Q: What surface of the target does this binder cover? The target is mitochondrial import inner membrane translocase subunit TIM50 from Selaginella moellendorffii, and the design is a 79-residue minibinder.

Target: MESSKPTLVLDIDNTLVCGRATKRPGLDEFLARVSKLYEIVVFTSGNRERADRIIDHILKVNVARRLYNDSCVRGTKPLEILGKDLRRVVAIDDNPLAFAGNEENGLAVVPFSEWSMEEEEREKNLIKLLPLLEGISSLEDLRPPLKQWKEGIESELKLPSSC

Starting binder: MSEKEKEKRKKEIKKLLEKYAKKVEGSALSELIYLALYGKKAKLLENAIYRLLDFGLTPDEAAEDIIESMSSDLERYGR

Predicted starting complex, target first:
């Protein structure tokens, strides 16, 4: 299906919330914008009851699938269980070890913390991802632009970032 | 809870935090508590206090929660 949405796989703790479910700055805007372009999947290594409470009452976006600790393998979050074209999958997590075996699909974020995180990083981190995620959502293969973003080559070349 | 009562409990929580910072003076935790009481993290502390009070914690419980979360952050990120 030509217009089918790609998949965005989201971690919860220290990615979207921290502590007693303190929201990362920009969370609501981030979710509102990416949910228009991506099918949202939550994949957490955390407790099912806590995860469901956060999804239902804090995230408040349509989550097509919820994956929990029982879907993790030795601390990793294997994307193969999604049954989707992995060219069209992006996973966001604060722990890059979660991407083991699927590193090309992974987009690591600085772990969200309430007290130790620098104010500038805290306020802008999720919002900074929006140009990338919105700009690549229609591409056949999302992995090349993710690689380029992670290497920082786009900002050094001063070229159009379209792929 | 009234705004007057929230302000009273906020002041109580801050006193508890400062008392603890003096007990652990010279530590990274004491430094972080002082940044939250009087420095660049003061807005974060105010927001955390009101959030914890709205959750139903007593001043003692809120102060303990803040100290524990600061300690956890320092172990994870160093400083």
């Amino acid at each position: 299906m030509e217009s089918s949405k790609p998949t965005l796989v989201l971690d919860i703790d220290n990615t979207l919330v921290c502590g007693r479910a303190t929201k990362r700055p920009g969370l609501d805007e981030f979710l509102a914008r990416v949910s228009k372009l991506y099918e949202i999947v939550v994949f957490t290594s955390g407790n099912r009851e806590r995860a469901d409470r956060i999804i239902d009452h804090i995230l408040k976006v349509n989550v097509a699938r919820r994956l929990y600790n029982d879907s993790c393998v030795r601390g990793t979050k294997p994307l193969e269980i999604l049954g989707k074209d992995l060219r069209r999958v992006v996973a966001i997590d604060d722990n890059p070890l979660a991407f083991a075996g699927n590193e090309e699909n992974g987009l690591a974020v600085v772990p969200f913390s309430e007290w130790s995180m620098e104010e500038e990083e805290r306020e802008k981190n999720l919002i900074k991802l929006l140009p990338l995620l919105e700009g690549i959502s229609s591409l056949e293969d999302l992995r090349p632009p993710l690689k380029q973003w992670k290497e920082g080559i786009e900002s050094e070349l001063k070229l159009p970032s379209s792929c | 809870m009234s705004e007057k009562e929230k302000e009273k409990r906020k002041k109580e929580i801050k006193k508890l935090l400062e008392k603890y910072a003096k007990k652990v003076e010279g530590s990274a935790l004491s430094e972080l508590i002082y940044l939250a009481l009087y420095g660049k993290k003061a807005k974060l502390l105010e927001n955390a206090i009101y959030r914890l009070l709205d959750f139903g914690l007593t001043p003692d419980e809120a102060a303990e929660d803040i100290i524990e979360s600061m300690s956890s952050d320092l172990e994870r990120y160093g400083r």

A: It mainly covers two loop stretches of the target, one around R20 and T22, the other from P111 to S116, including W115. Binder helices 3 and 4 supply most of the contacts. All structures and outcomes here are computed, with no measured affinities behind them.

Q: What does K to T at binder position 41 do to binding?

A: Predicted binding becomes weaker than that of the parent, meaning the best design so far. Binder K41, in a loop, hydrogen bonds to the backbone of target W115. Threonine may be too short to reach, though the variant cannot be placed reliably.

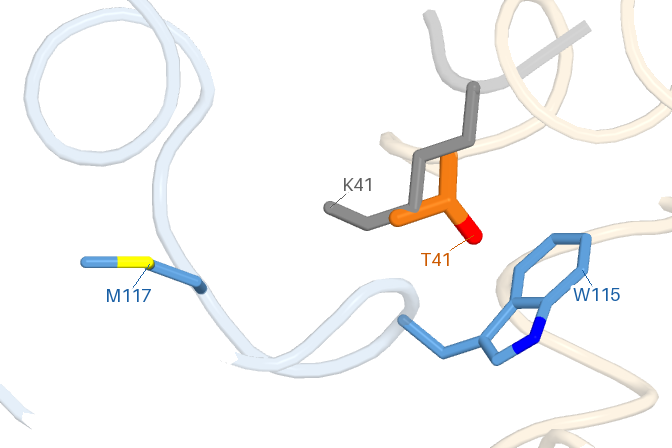
K to T at position 41 near target W115 and M117, with the old side chain gray, the new one orange and target residues blue. The close-ups each come from a single predicted structure, whose polar contacts are dashed; the text goes by what most predictions agree on, which may be fewer bonds.

Q: Imagine the parent with only M to L at position 70. How would its affinity compare?

A: Predicted affinity is lower. Binder M70, in helix 4, rests against target W115. The variant's pose is uncertain, but branched leucine may fit the ring less well than flexible methionine.

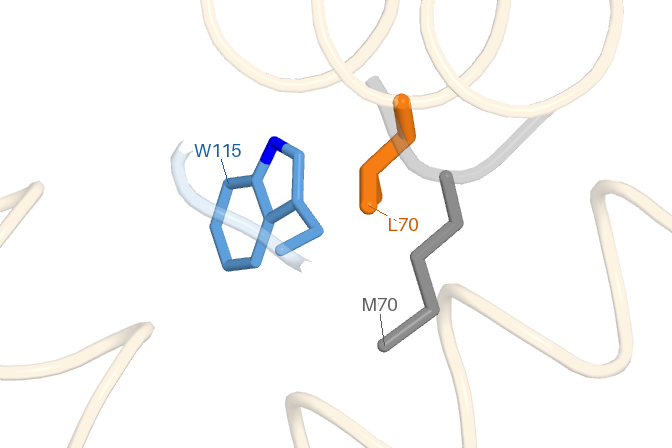
M to L at position 70, with target W115.

Q: Give me a call on R to H at position 51: keep, cut, or indifferent?

A: Cut; modelled binding worsens. Binder R51, in helix 3, lies against target T22, hydrogen bonds to it and forms a salt bridge with target E114. Histidine plausibly gives these up without a replacement, although its contacts are unresolved.

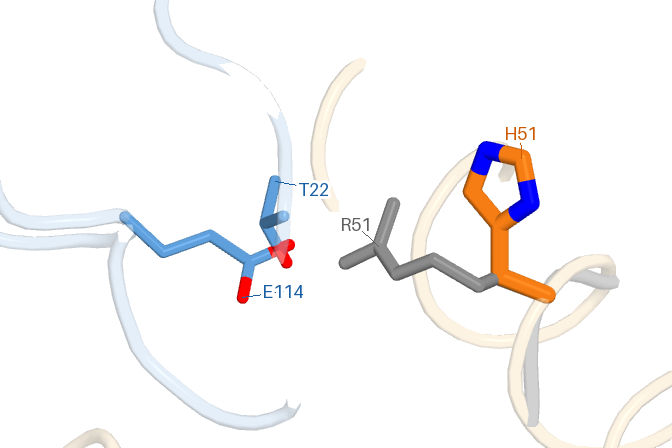
R to H at position 51, overlaid on the parent's pose, with target T22 and E114.

Q: Does L to E at position 44 make the binder stickier?

A: No, it is predicted to be less sticky. Binder L44, in helix 3, just grazes target E114, W115 and R122. No dependable pose emerges, so repulsion from target E114 is only a possible cause.

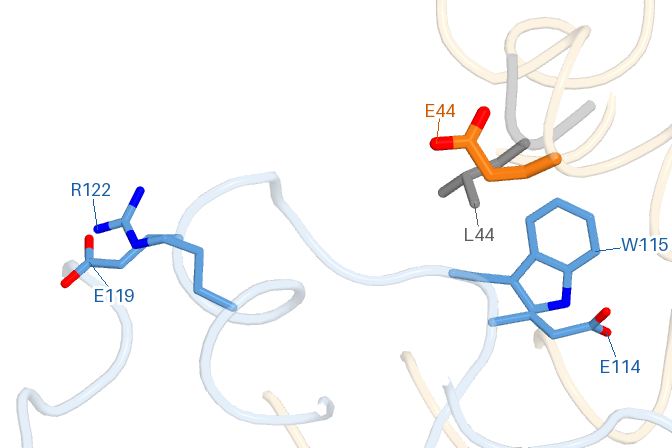
L to E at position 44, with target E114, W115, E119 and R122.

Q: What follows from I to K at position 66?

A: Binding is expected to weaken. Binder I66, in helix 4, sits against target W115. Where lysine would lie is unclear, but a charged group probably suits that nonpolar contact poorly.

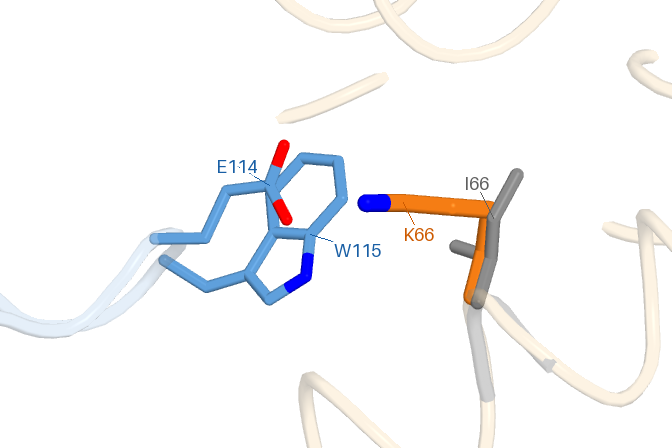
I to K at position 66, overlaid on the parent's pose, with target E114 and W115.

Q: Suppose the only mutation is L to K at position 44. How does affinity compare?

A: Computed affinity is lower, and the variant has no trustworthy pose. The leucine's light contacts include both acidic E114 and basic R122 on the target, so either charge may meet an unfavorable neighbor.

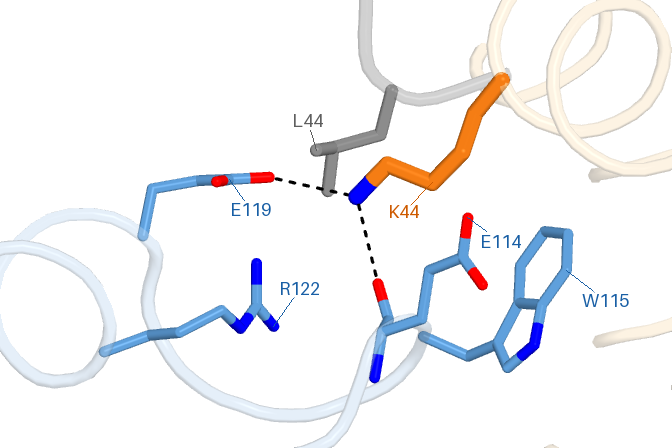
L to K at position 44, with target E114, W115, E119 and R122.

Q: What is your call on A to R at position 36?

A: Cut; predicted binding worsens. Binder A36, in helix 2, only brushes target W115. Arginine may be too bulky there, though the prediction does not settle its placement.

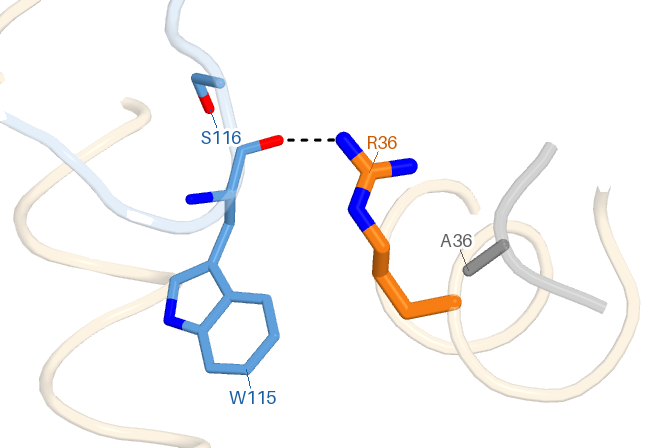
A to R at position 36, with target W115 and S116.

Q: Is the binder stickier with R to D at position 51?

A: Yes, it is predicted to be stickier, and this variant becomes the parent. Aspartate gives up arginine's hydrogen bond to target T22 and salt bridge to target E114. It still touches T22, and now lies against target K23 and hydrogen bonds to its backbone.

Elsewhere, binder L52 gains contact with target A21, and binder F55 with target A21 and R53. Salt bridges from binder K40 to target E118 and binder D65 to target R20 disappear. Since histidine does not help, the benefit seems to come from a short hydrogen-bond acceptor letting the binder settle differently, beyond simply removing arginine.

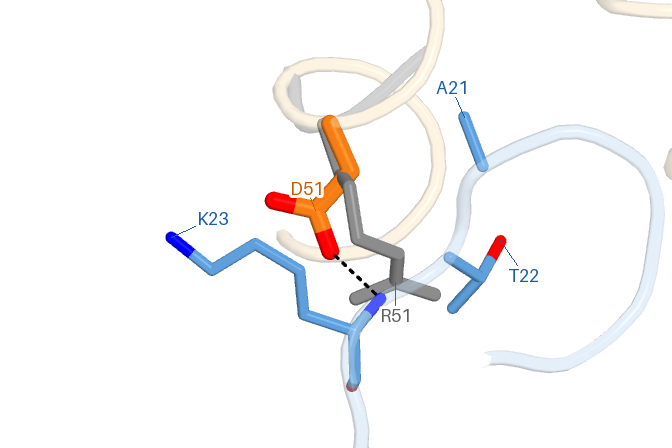
R to D at position 51, with the old binder overlaid on the new pose beside target A21, T22 and K23.

Q: How does D to I at position 73 affect binding?

A: Modelled binding becomes weaker. In this parent, D73 of helix 4 hydrogen bonds to target S113 and the backbone of target W115 and S116. Isoleucine's side chain cannot form such bonds and merely rests on S113. Binder S69 also loses its hydrogen bond to target W115, and binder Y77 its contact with target S116.

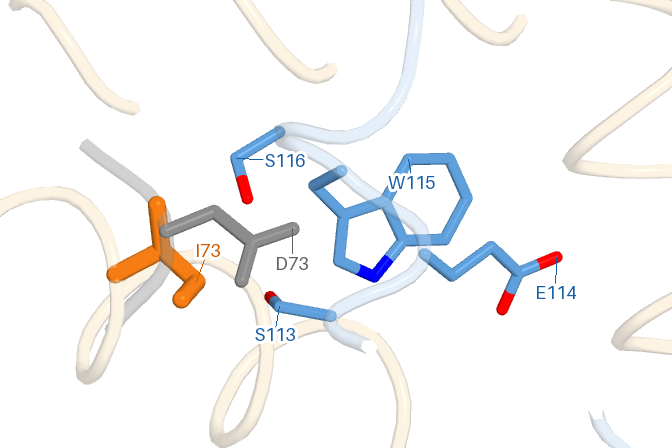
D to I at position 73, with target S113, E114, W115 and S116.

Q: Picture the parent with just L to V at position 45. Where does its affinity fall?

A: Predicted affinity is roughly unchanged, and the parent stays. Either side chain meets target W115 from helix 3, which may be enough. Binder A48 loses its packing against that tryptophan and binder S69 its hydrogen bond to it, at no evident cost.

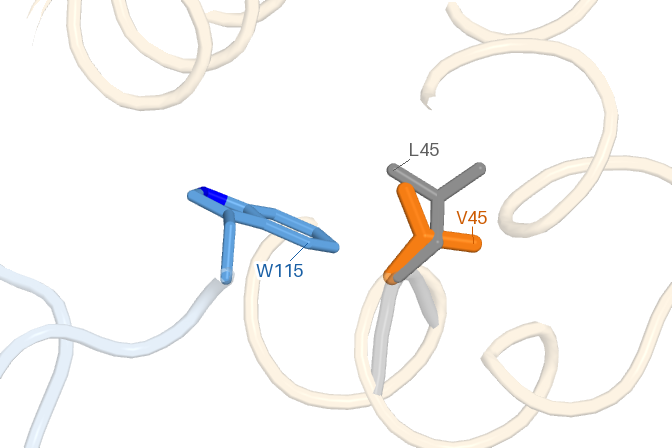
L to V at position 45, with target W115.

Q: Keep, cut, or indifferent on F to L at position 55?

A: Cut; predicted binding worsens greatly. Binder F55, in helix 3, nestles among target A21, R53, I54, H57 and I58. The variant cannot be positioned with confidence, but leucine probably fills this site less fully than the broad ring.

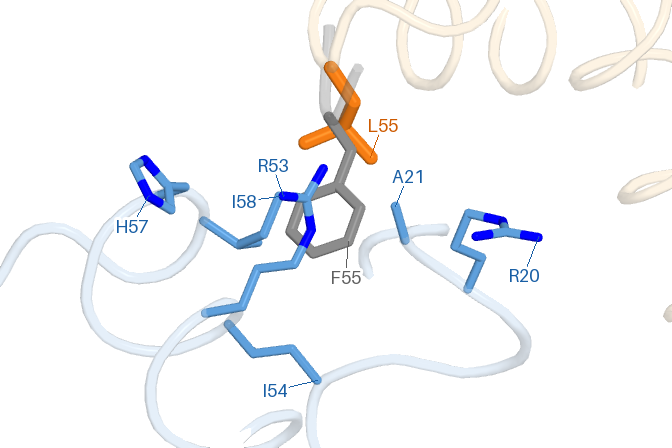
F to L at position 55, with target R20, A21, R53, I54, H57 and I58.

Q: Does L to Q at position 44 make it stickier?

A: Yes, in the prediction, and the mutation joins D51 in the parent. Leucine by now packs against target E114 and W115. Glutamine hydrogen bonds to the backbone of E114 and lies against target W115 and R122, while binder S69 loses its bond to W115. A neutral amide may suit these mixed charges better than glutamate or lysine, though those variants have a different parent.

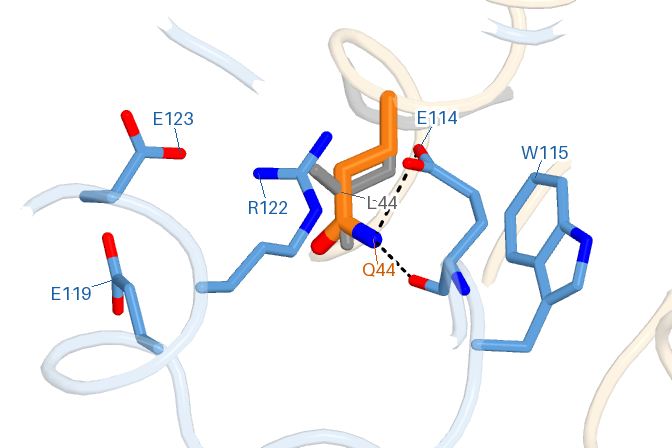
L to Q at position 44, with target E114, W115, E119, R122 and E123.

Q: What consequence does F to H at position 55 have?

A: Computed binding becomes much weaker, with no reliable pose. Phenylalanine contacts target A21, R53, I54, H57 and I58, and its backbone hydrogen bonds to R53. Histidine is aromatic but smaller and more polar. Together with the leucine result, this suggests the site needs both size and hydrophobicity.

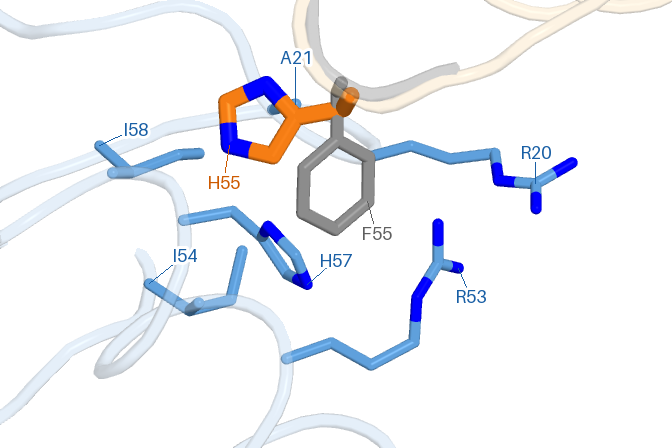
F to H at position 55, overlaid on the parent's pose, with target R20, A21, R53, I54, H57 and I58.

Q: Imagine only A to N at position 48. How would affinity compare?

A: Predicted affinity is much higher, making this the new parent. Alanine, in helix 3, hardly reaches target T22 and W115. Asparagine hydrogen bonds to T22 and presses against target E114 and W115, apparently bridging the two loops.

Binder L32 also gains contact with target W115, binder Q44 meets target E114, and binder D73 bonds to the backbone of E114. Binder D51 stops packing against target T22.

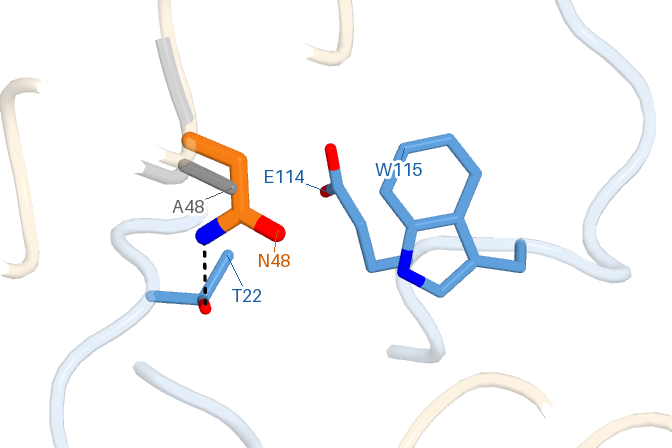
A to N at position 48, with target T22, E114 and W115.

Q: Your call on D to E at position 65?

A: Cut; modelled binding worsens. From helix 4, both side chains touch target R20 and hydrogen bond to its backbone, and binder S69 even regains its bond to target W115. The contacts do not explain the decline.

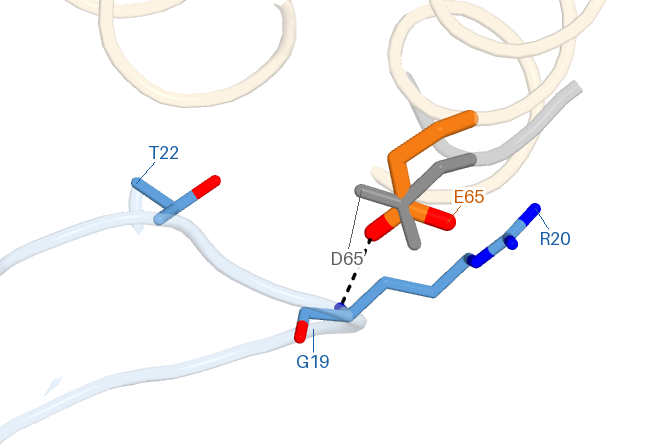
D to E at position 65, with target G19, R20 and T22.

Q: Would L to V at position 57 make the binder stickier?

A: No, it is expected to be less sticky. Binder L57, in a loop, leans on target R20, which the shorter valine scarcely reaches. Binder N48 also loses its packing with target E114, and both losses may contribute.

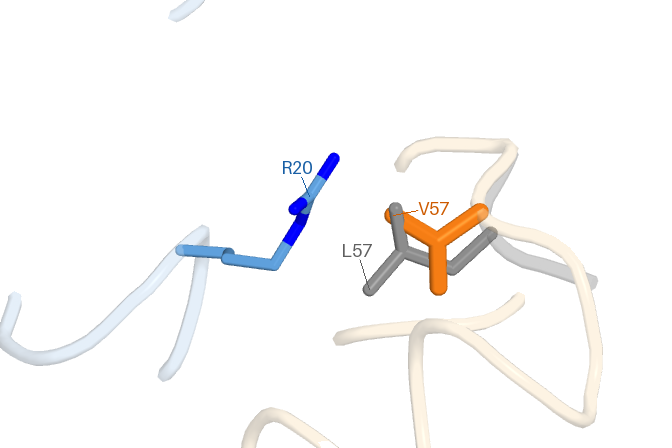
L to V at position 57, with target R20.

Q: Which design comes out best overall?

A: The one carrying R to D at position 51, L to Q at position 44 and A to N at position 48. It is predicted to bind far better than the start, with a confidently modelled interface.

Final binder: MSEKEKEKRKKEIKKLLEKYAKKVEGSALSELIYLALYGKKAKQLENNIYDLLDFGLTPDEAAEDIIESMSSDLERYGR

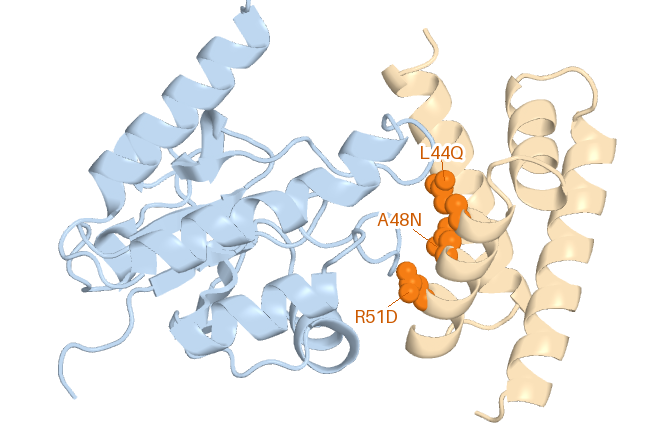
The whole final complex, with the target pale blue, the binder pale orange and side chains that differ from the start as orange spheres.

Q: So what does this target want from a binder?

A: The predictions favor surrounding target W115 with nonpolar side chains, including binder L32, A36, L45 and M70, with valine tolerated at 45. They also favor phenylalanine at binder position 55, against target A21 and the helix bearing I54 and I58.

Along the target's loops, they favor polar binder residues that reach hydrogen-bond partners: Q44 and D73 for the backbone around target E114, N48 for target T22, and D51 for the backbone of target K23. Beside target R20, they prefer binder L57 to valine and D65 to glutamate.

On the binder, they argue against a charge at 44, arginine at 36, lysine at 66, threonine at 41, histidine at 51, leucine at 70 and isoleucine at 73, and most strongly against a smaller or more polar side chain at 55.